A lysine on one strand of a bacterial endonuclease sat at the heart of the site addressed by this 121-residue nanobody. Around it lay hydrophobic side chains, a stretch of exposed backbone and a helix bearing aspartate and asparagine.

Target endonuclease: MFHVYILESLKDKSQYVGFTQNLDLRLNYHNNKKVKSTKSKTPWKIIYTEKFDTRIEARSKEKYLKSATGRKFRKNLFRNSGD

Starting nanobody: QVQLVETGGGLVQPGGSLRLSCTASGFTDDYYYLNWVRQAPGKGLEWLSSIFSSGSNTLYADSVKGRFTISRDNAKNTLYLQMNSLQPDDTAVYFCAKQSGTPGRGNYDYWGQGTQVTVSS

Structure prediction before any mutation:
């Protein structure tokens, strides 16, 4: 079981896209400043998850979310219904 | 099926403490956040704190950091908010709310009814 996830920084609202087999461990790793690309903007909150049966599917979704089209999808993800 | 019920509100003097409880049931998700959110009279909703479904990884708004502590007892399905050094500006209805990891609209999919906290001399 693989999880694609999006983090949002509480510091500046920047986003990080990744995938993992264990969301809890990976989130703790990010927020304990163990990931070089995310440590400067801790703390992070998960704002999106999606399950996949295979690594290939998860990696494909991760690549999509990092693309220009995927950035548009991520912008729509945060559309507030009542703000 | 999902139910959230807050208790522990009341009247307290400035500088005092309260511990809020939220009993939770009916969850089927593997991953989610439980949150404390408050609404002061005539104001909008203010997020205060989150805890990840494992009971680890806690987050706090700057306004409550160092004064409030979120915790969870998974064996009792109970979320807590320990509130210390309370001031009149903390007067509000306090809600617990569940947030799934796959938000499709708004950030919170289930809410309790809220519990009133009043800080007054």
């Amino acid at each position: 079981m693989f999880h694609v996830y999006i983090l949002e920084s509480l510091k500046d609202k920047s986003q990080y896209v990744g995938f993992t087999q264990n969301l809890d461990l990976r989130l703790n790793y990010h927020n304990n400043k163990k990931v070089k690309s995310t440590k400067s903007k801790t703390p992070w909150k998960i704002i999106y998850t999606e399950k996949f049966d295979t690594r290939i599917e998860a990696r494909s979704k991760e690549k999509y979310l990092k693309s220009a089209t995927g950035r548009k999808f991520r912008k729509n993800l945060f559309r507030n219904s009542g703000d | 099926q999902v139910q959230l019920v807050e208790t522990g509100g009341g009247l307290v003097q400035p500088g005092g403490s309260l511990r809020l409880s939220c009993t939770a049931s009916g969850f089927t998700d593997d991953y989610y956040y439980l949150n404390w959110v408050r609404q002061a009279p005539g104001k909008g909703l203010e997020w205060l704190s989150s805890i990840f479904s494992s009971g680890s990884n806690t987050l706090y708004a700057d306004s409550v950091k160092g004064r409030f502590t979120i915790s969870r007892d998974n064996a009792k399905n109970t979320l807590y908010l320990q509130m210390n050094s309370l001031q009149p500006d903390d007067t509000a209805v306090y809600f617990c709310a569940k947030q799934s990891g796959t938000p499709g609209r708004g950030n919170y999919d289930y809410w309790g009814q809220g519990t009133q906290v009043t800080v007054s001399s």

All structures and binding outcomes here were computed rather than measured. Residues are numbered sequentially along each chain, not by an antibody scheme.

That lysine, target Lys45, initially formed hydrogen bonds with binder Asn35, Ser50 and Gln99. The binder's CDR2 loop faced the helix, CDR3 ran beside target Thr49, and CDR1 touched both helix and strands. Each step mutated the current lead, meaning the best nanobody so far.

## Step 1: Ser50

The p.Ser50Glu variant was predicted to bind about as tightly as the starting design, which remained the lead. Glutamate turned this CDR2 position's hydrogen bond with target Lys45 into a salt bridge, and binder Tyr31 gained contacts with the helix. However, binder Leu59 lost its packing against target Pro43 and Lys45, which may have cancelled the benefit.

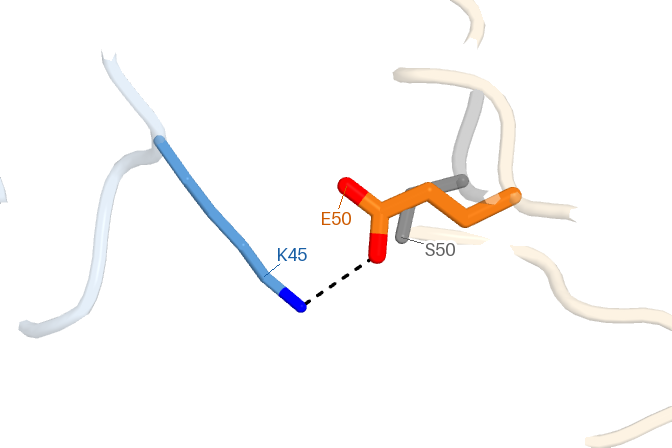
The p.Ser50Glu mutation beside target Lys45, with the old side chain gray, the new one orange and the target blue. The close-ups each come from a single predicted structure, whose polar contacts are dashed; only those that persist from model to model count as bonds in the text.

## Step 2: Ser54

Against the current lead, p.Ser54Lys likely lost on predicted binding. The CDR2 serine had rested against target Asp24 and hydrogen-bonded to it, whereas the variant could not be placed reliably. Although lysine complements aspartate in charge, it may have been too long for such close quarters.

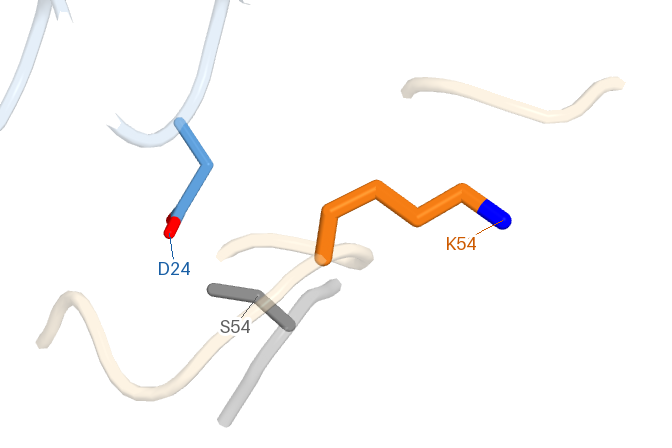
The p.Ser54Lys mutation with target Asp24.

## Step 3: Leu59

Relative to the current lead, p.Leu59Ile was predicted to bind worse. The CDR2 leucine had nestled against target Leu10, Pro43 and Lys45, and the new contacts were uncertain. Isoleucine is equally large but branches nearer the backbone, so shape probably mattered here.

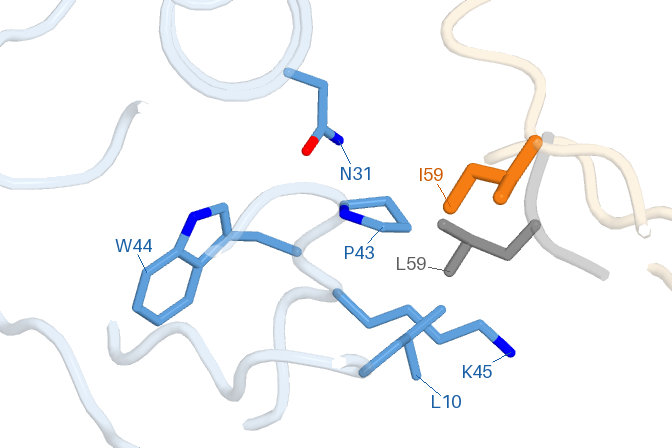
The p.Leu59Ile mutation among target Leu10, Asn31, Pro43, Trp44 and Lys45.

## Step 4: Ser54 and Gly101

The modelled interface of p.Ser54Tyr/p.Gly101Asn was likely far worse than that of the current lead. Binder Ser54 had bonded to target Asp24, and the backbone of CDR3 Gly101 to target Thr49. No dependable arrangement emerged for the variant. Added bulk could have disturbed either site, and the two effects could not be separated.

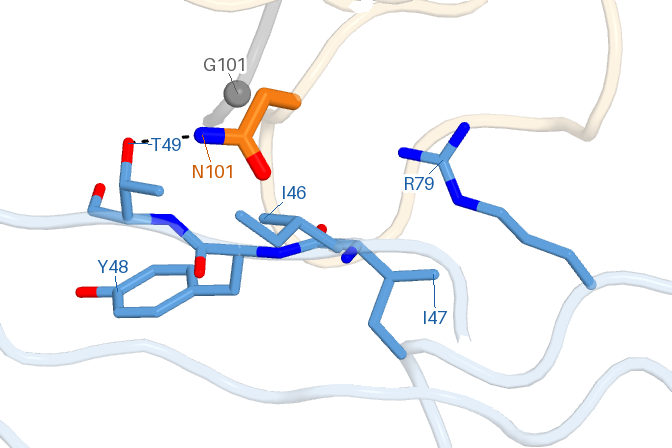
The p.Gly101Asn mutation near target Ile46, Ile47, Tyr48, Thr49 and Arg79.

## Step 5: Phe52

The complex with p.Phe52Met was predicted to be far weaker than that with the current lead. In CDR2, the phenylalanine had spanned target Asp24 and Leu27 on the helix and Ile46 on the strand. The variant's placement was unresolved, but flexible methionine plausibly lacked the broad, rigid face needed to cover both.

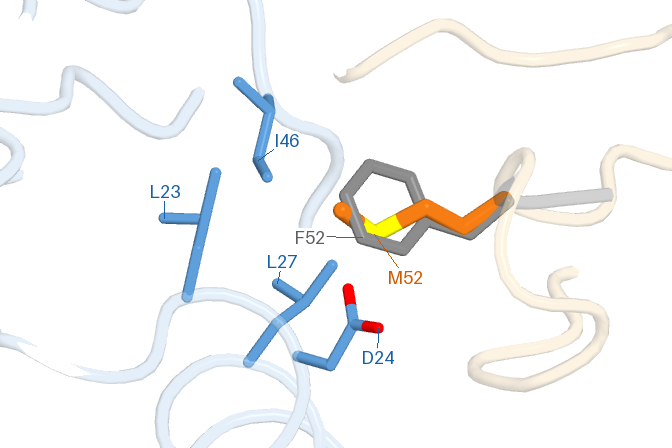
The p.Phe52Met mutation with target Leu23, Asp24, Leu27 and Ile46.

## Step 6: Tyr31 and Leu59

Against the current lead, p.Tyr31Gln/p.Leu59Trp likely lost heavily on predicted binding. CDR1 Tyr31 had leaned on target His3 and Leu23, while binder Leu59 covered the patch around target Pro43. Either removing the first ring or introducing a bulky one at the second site might have hurt, and there was no trustworthy structure to consult.

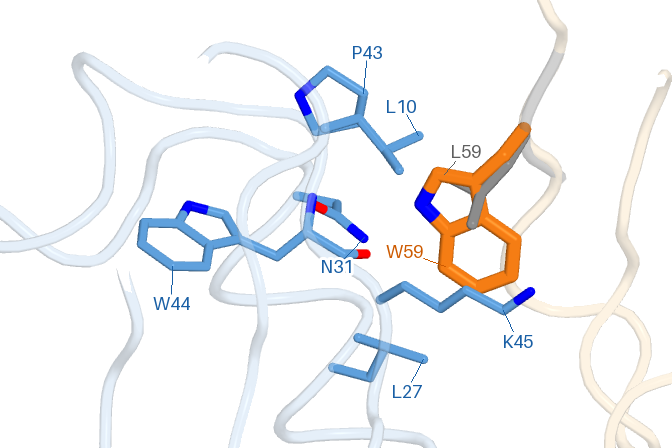
The p.Leu59Trp mutation, overlaid on the earlier design's pose, with target Leu10, Leu27, Asn31, Pro43, Trp44 and Lys45.

## Step 7: Leu59 and Thr102

Relative to the current lead, p.Leu59Ala/p.Thr102Ser was expected to bind much worse. Both mutations trimmed packing side chains, one facing target Leu10, Pro43 and Lys45, the other reaching from CDR3 to target Thr49. Lost nonpolar surface was a plausible cause, although the variant's geometry and each mutation's share remained unknown.

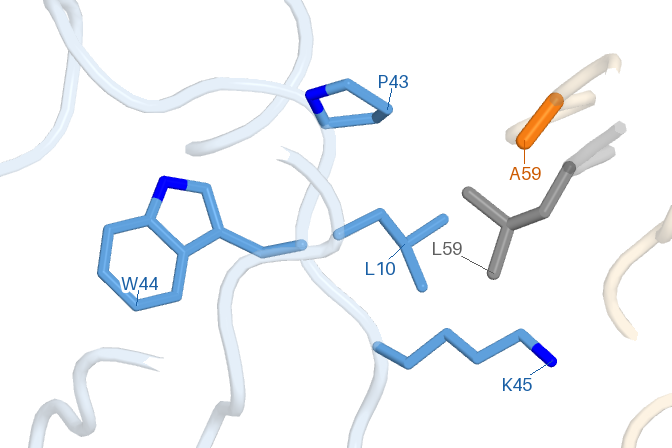
The p.Leu59Ala mutation beside target Leu10, Pro43, Trp44 and Lys45.

## Step 8: Pro103

The computed interface of p.Pro103Gly was likely better than that of the current lead, and the mutation was carried forward. The CDR3 proline had packed against target Ile47, whereas glycine only grazed Ile47 and Tyr48. These contacts did not explain the gain. Removing proline's ring may have let the loop settle more comfortably.

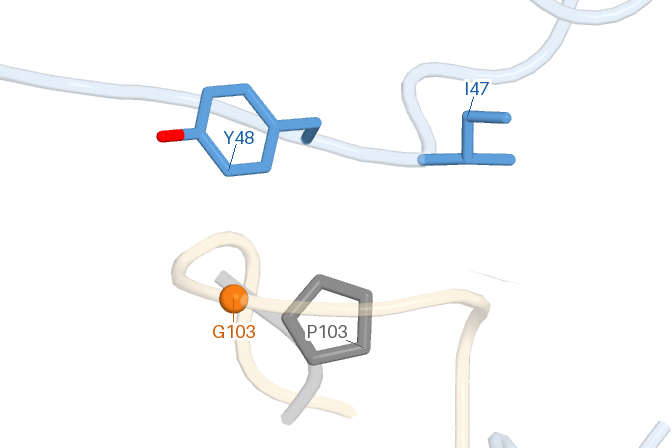
The p.Pro103Gly mutation with target Ile47 and Tyr48.

## Step 9: Phe52

The p.Phe52Leu variant was predicted to hold the target far less tightly than the current lead. Leucine merely brushed target Asp24 and Leu27 and no longer packed against Ile46. Binder Ser56 also lost its hydrogen bonds to target Asp24 and Asn28, as did binder Asn57 to target Asn31. The aromatic ring thus seemed to position its polar neighbours as well as fill space.

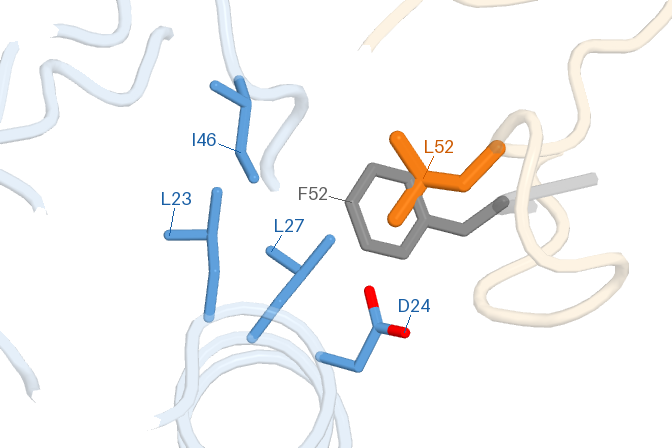
The p.Phe52Leu mutation with target Leu23, Asp24, Leu27 and Ile46.

## Step 10: Ser54 and Asn57

Against the current lead, p.Ser54Val/p.Asn57Thr likely lost by a wide margin on predicted binding. Between them, these CDR2 residues had hydrogen-bonded to target Asp24, Asn28 and Asn31, and the variant had no convincing fit. Valine lacks a hydroxyl and threonine has less reach than asparagine, so either could have broken the network.

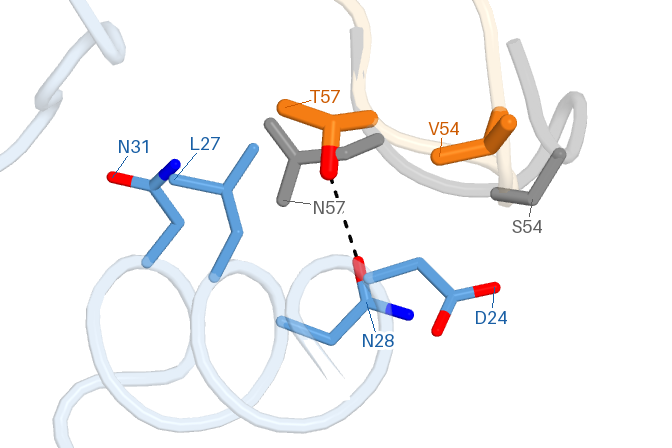
The p.Ser54Val/p.Asn57Thr mutations with target Asp24, Leu27, Asn28 and Asn31.

## Step 11: Gly101

Relative to the current lead, p.Gly101Val probably bound better in the model, and it joined Gly103 in the new lead. Valine gave up one hydrogen bond to target Thr49 but kept the backbone pairing and added packing against target Ile46. Binder Gly103 now also paired with the Thr49 backbone. Valine favors extended conformations, which may have helped align CDR3 with the strand.

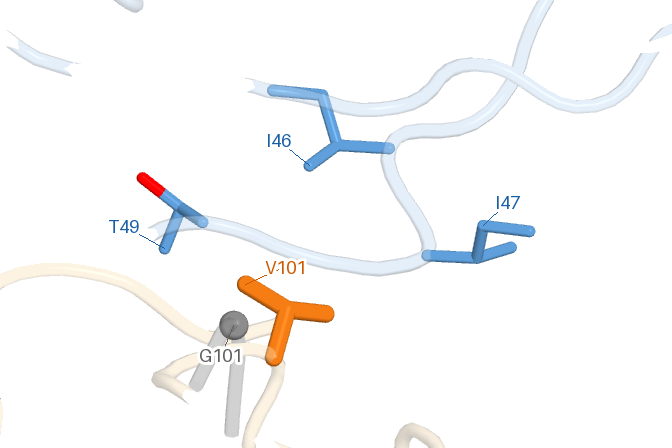
The p.Gly101Val mutation beside target Ile46, Ile47 and Thr49.

## Step 12: Phe52

The predicted interface of p.Phe52Tyr was about equal to that of the current lead, so phenylalanine stayed. Tyrosine preserved the packing against target Asp24, Leu27 and Ile46, consistent with a need for an aromatic ring. Elsewhere, binder Tyr31 gained contact with target Thr49, while binder Asp30 lost its salt bridge to target Lys51.

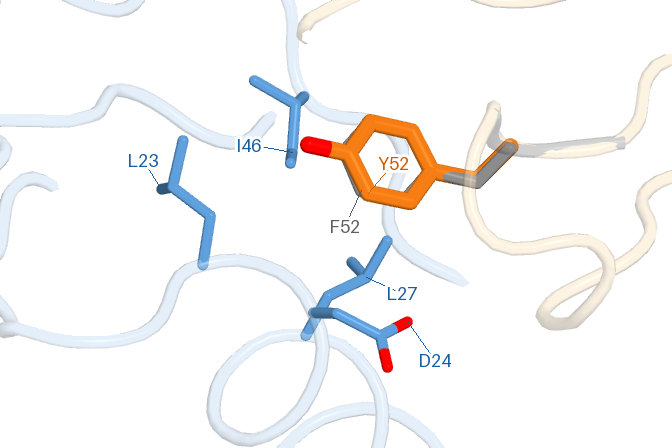
The p.Phe52Tyr mutation with target Leu23, Asp24, Leu27 and Ile46.

## Step 13: Gly103

The complex with p.Gly103Val was predicted to be less tight than that with the current lead. The backbone hydrogen bond to target Thr49 disappeared and valine found no lasting partner, although binder Tyr31 gained packing against target Lys51. The loop probably needed a conformation here that glycine adopts more easily.

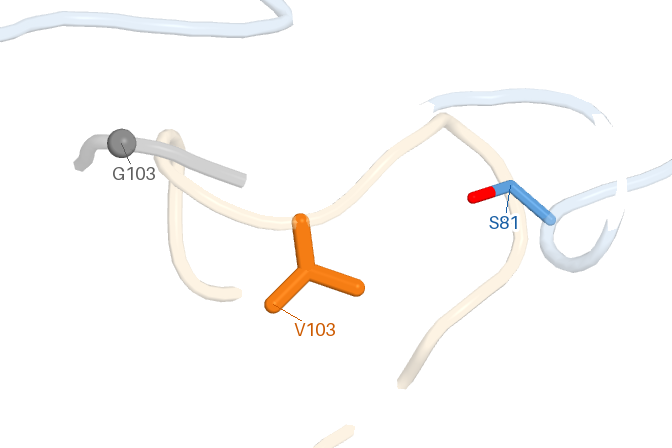
The p.Gly103Val mutation with target Ser81, the old binder overlaid on the new pose.

## Step 14: Phe52 and Gly104

Against the current lead, p.Phe52Ser/p.Gly104Asp likely fell far behind on predicted binding. Serine removed the ring between the target's helix and strand, while aspartate added charge where CDR3 had skimmed target Ile47, Tyr48, Leu77 and Phe78. The new contacts could not be established. Earlier steps made the missing ring a suspect, but aspartate may also have contributed.

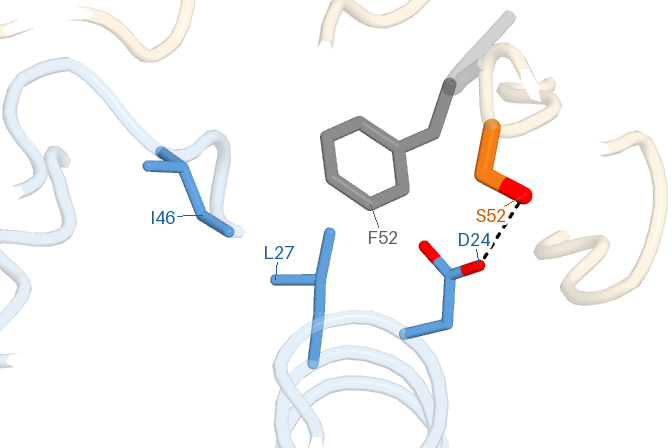
The p.Phe52Ser mutation with target Asp24, Leu27 and Ile46.

## Step 15: Gly104

Relative to the current lead, p.Gly104Lys was expected to bind about the same, and it was not kept. Glycine had made only glancing contacts, and lysine just brushed target Tyr48. The long side chain apparently found little to gain or disturb.

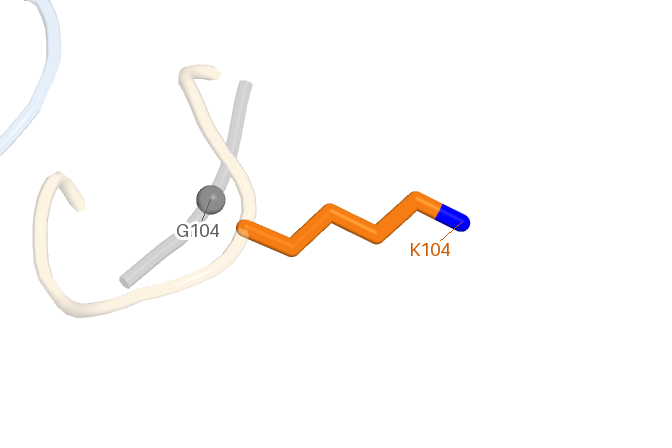
The p.Gly104Lys mutation, with no target residue near enough to draw.

## Step 16: Asn57 and Gly103

The modelled interface of p.Asn57Thr/p.Gly103Pro was likely far worse than that of the current lead. Threonine still touched target Leu27 but lost the hydrogen bonds to Asn28 and Asn31, and binder Ser56 also let go of target Asn28. Proline, which has no backbone NH, exchanged the bond to target Thr49 for packing against Tyr48. Losses in either loop could have driven the decline.

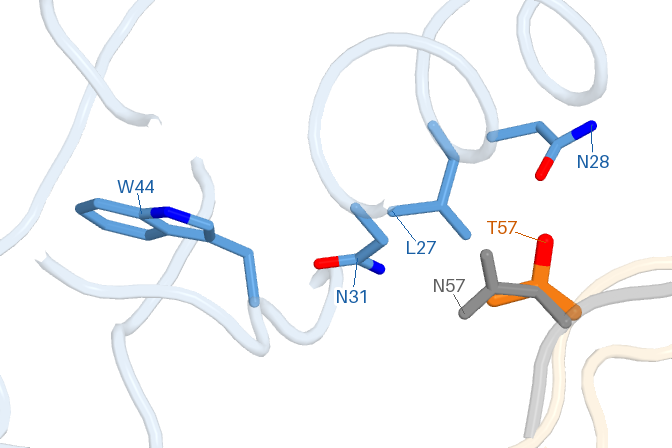
The p.Asn57Thr mutation with target Leu27, Asn28, Asn31 and Trp44.

## Step 17: Gln99 and Asn107

The p.Gln99Glu/p.Asn107Gly variant was predicted to bind more tightly than the current lead, and both CDR3 mutations were carried forward. Where glutamine had hydrogen-bonded to target Lys45, glutamate formed salt bridges with both Lys45 and Arg79. Binder position 107 went from no stable contact to a light touch on target Phe78. Charge pairing offered a plausible explanation, but neither mutation was tested alone.

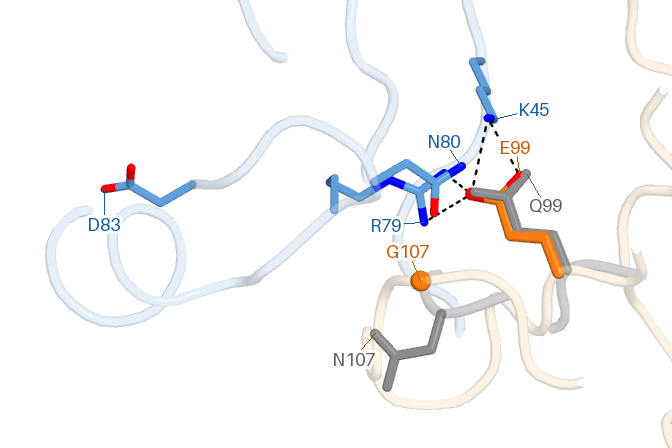
The p.Gln99Glu/p.Asn107Gly mutations with target Lys45, Arg79, Asn80 and Asp83.

## Step 18: Ser50

Against the current lead, p.Ser50Ile likely lost badly on predicted binding. Serine by now only grazed target Lys45, as did isoleucine. However, binder framework residue Trp47 lost its packing against target Leu10, and binder Leu59 against target Lys45. The branched, nonpolar side chain may have displaced these neighbours.

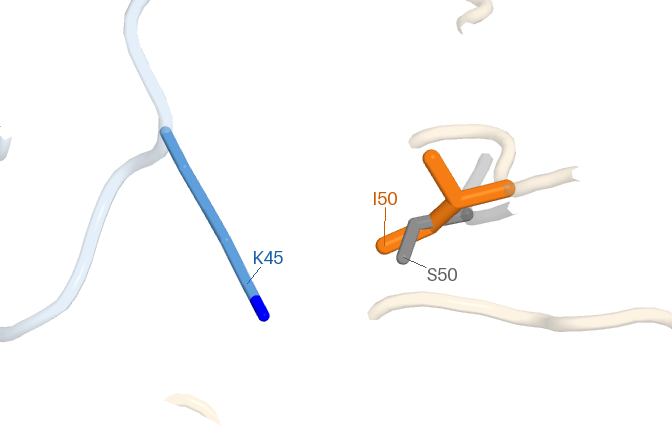
The p.Ser50Ile mutation beside target Lys45.

## What the predictions favored

The best design carried p.Gln99Glu/p.Gly101Val/p.Pro103Gly/p.Asn107Gly. It ranked far above the start in predicted binding, with moderate confidence in its modelled interface.

Final nanobody: QVQLVETGGGLVQPGGSLRLSCTASGFTDDYYYLNWVRQAPGKGLEWLSSIFSSGSNTLYADSVKGRFTISRDNAKNTLYLQMNSLQPDDTAVYFCAKESVTGGRGGYDYWGQGTQVTVSS

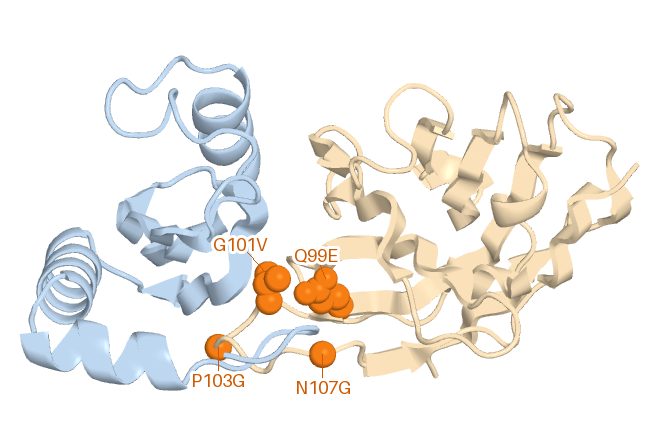
The final complex, with the target pale blue, the binder pale orange and side chains that differ from the start as orange spheres.

At the target's helix, the predictions favored phenylalanine or tyrosine at binder position 52, beside the compact hydrogen-bonding residues Ser54, Ser56 and Asn57. Binder Leu59 suited the patch formed by target Leu10, Pro43 and Lys45. In CDR1, Asp30, Tyr31 and Tyr33 supplied a salt bridge and aromatic packing, though none was varied alone. In CDR3, the favored arrangement had an acidic residue at 99 between target Lys45 and Arg79, tested only alongside Gly107, plus hydrophobic Val101 and flexible Gly103, both paired with the backbone of target Thr49.

The predictions argued against nonaromatic residues at binder position 52, lysine at 54, isoleucine at 50 or 59, and proline or valine at 103. Overall, they favored keeping CDR2's close fit to the helix while matching CDR3 to the target's strand and nearby positive charges.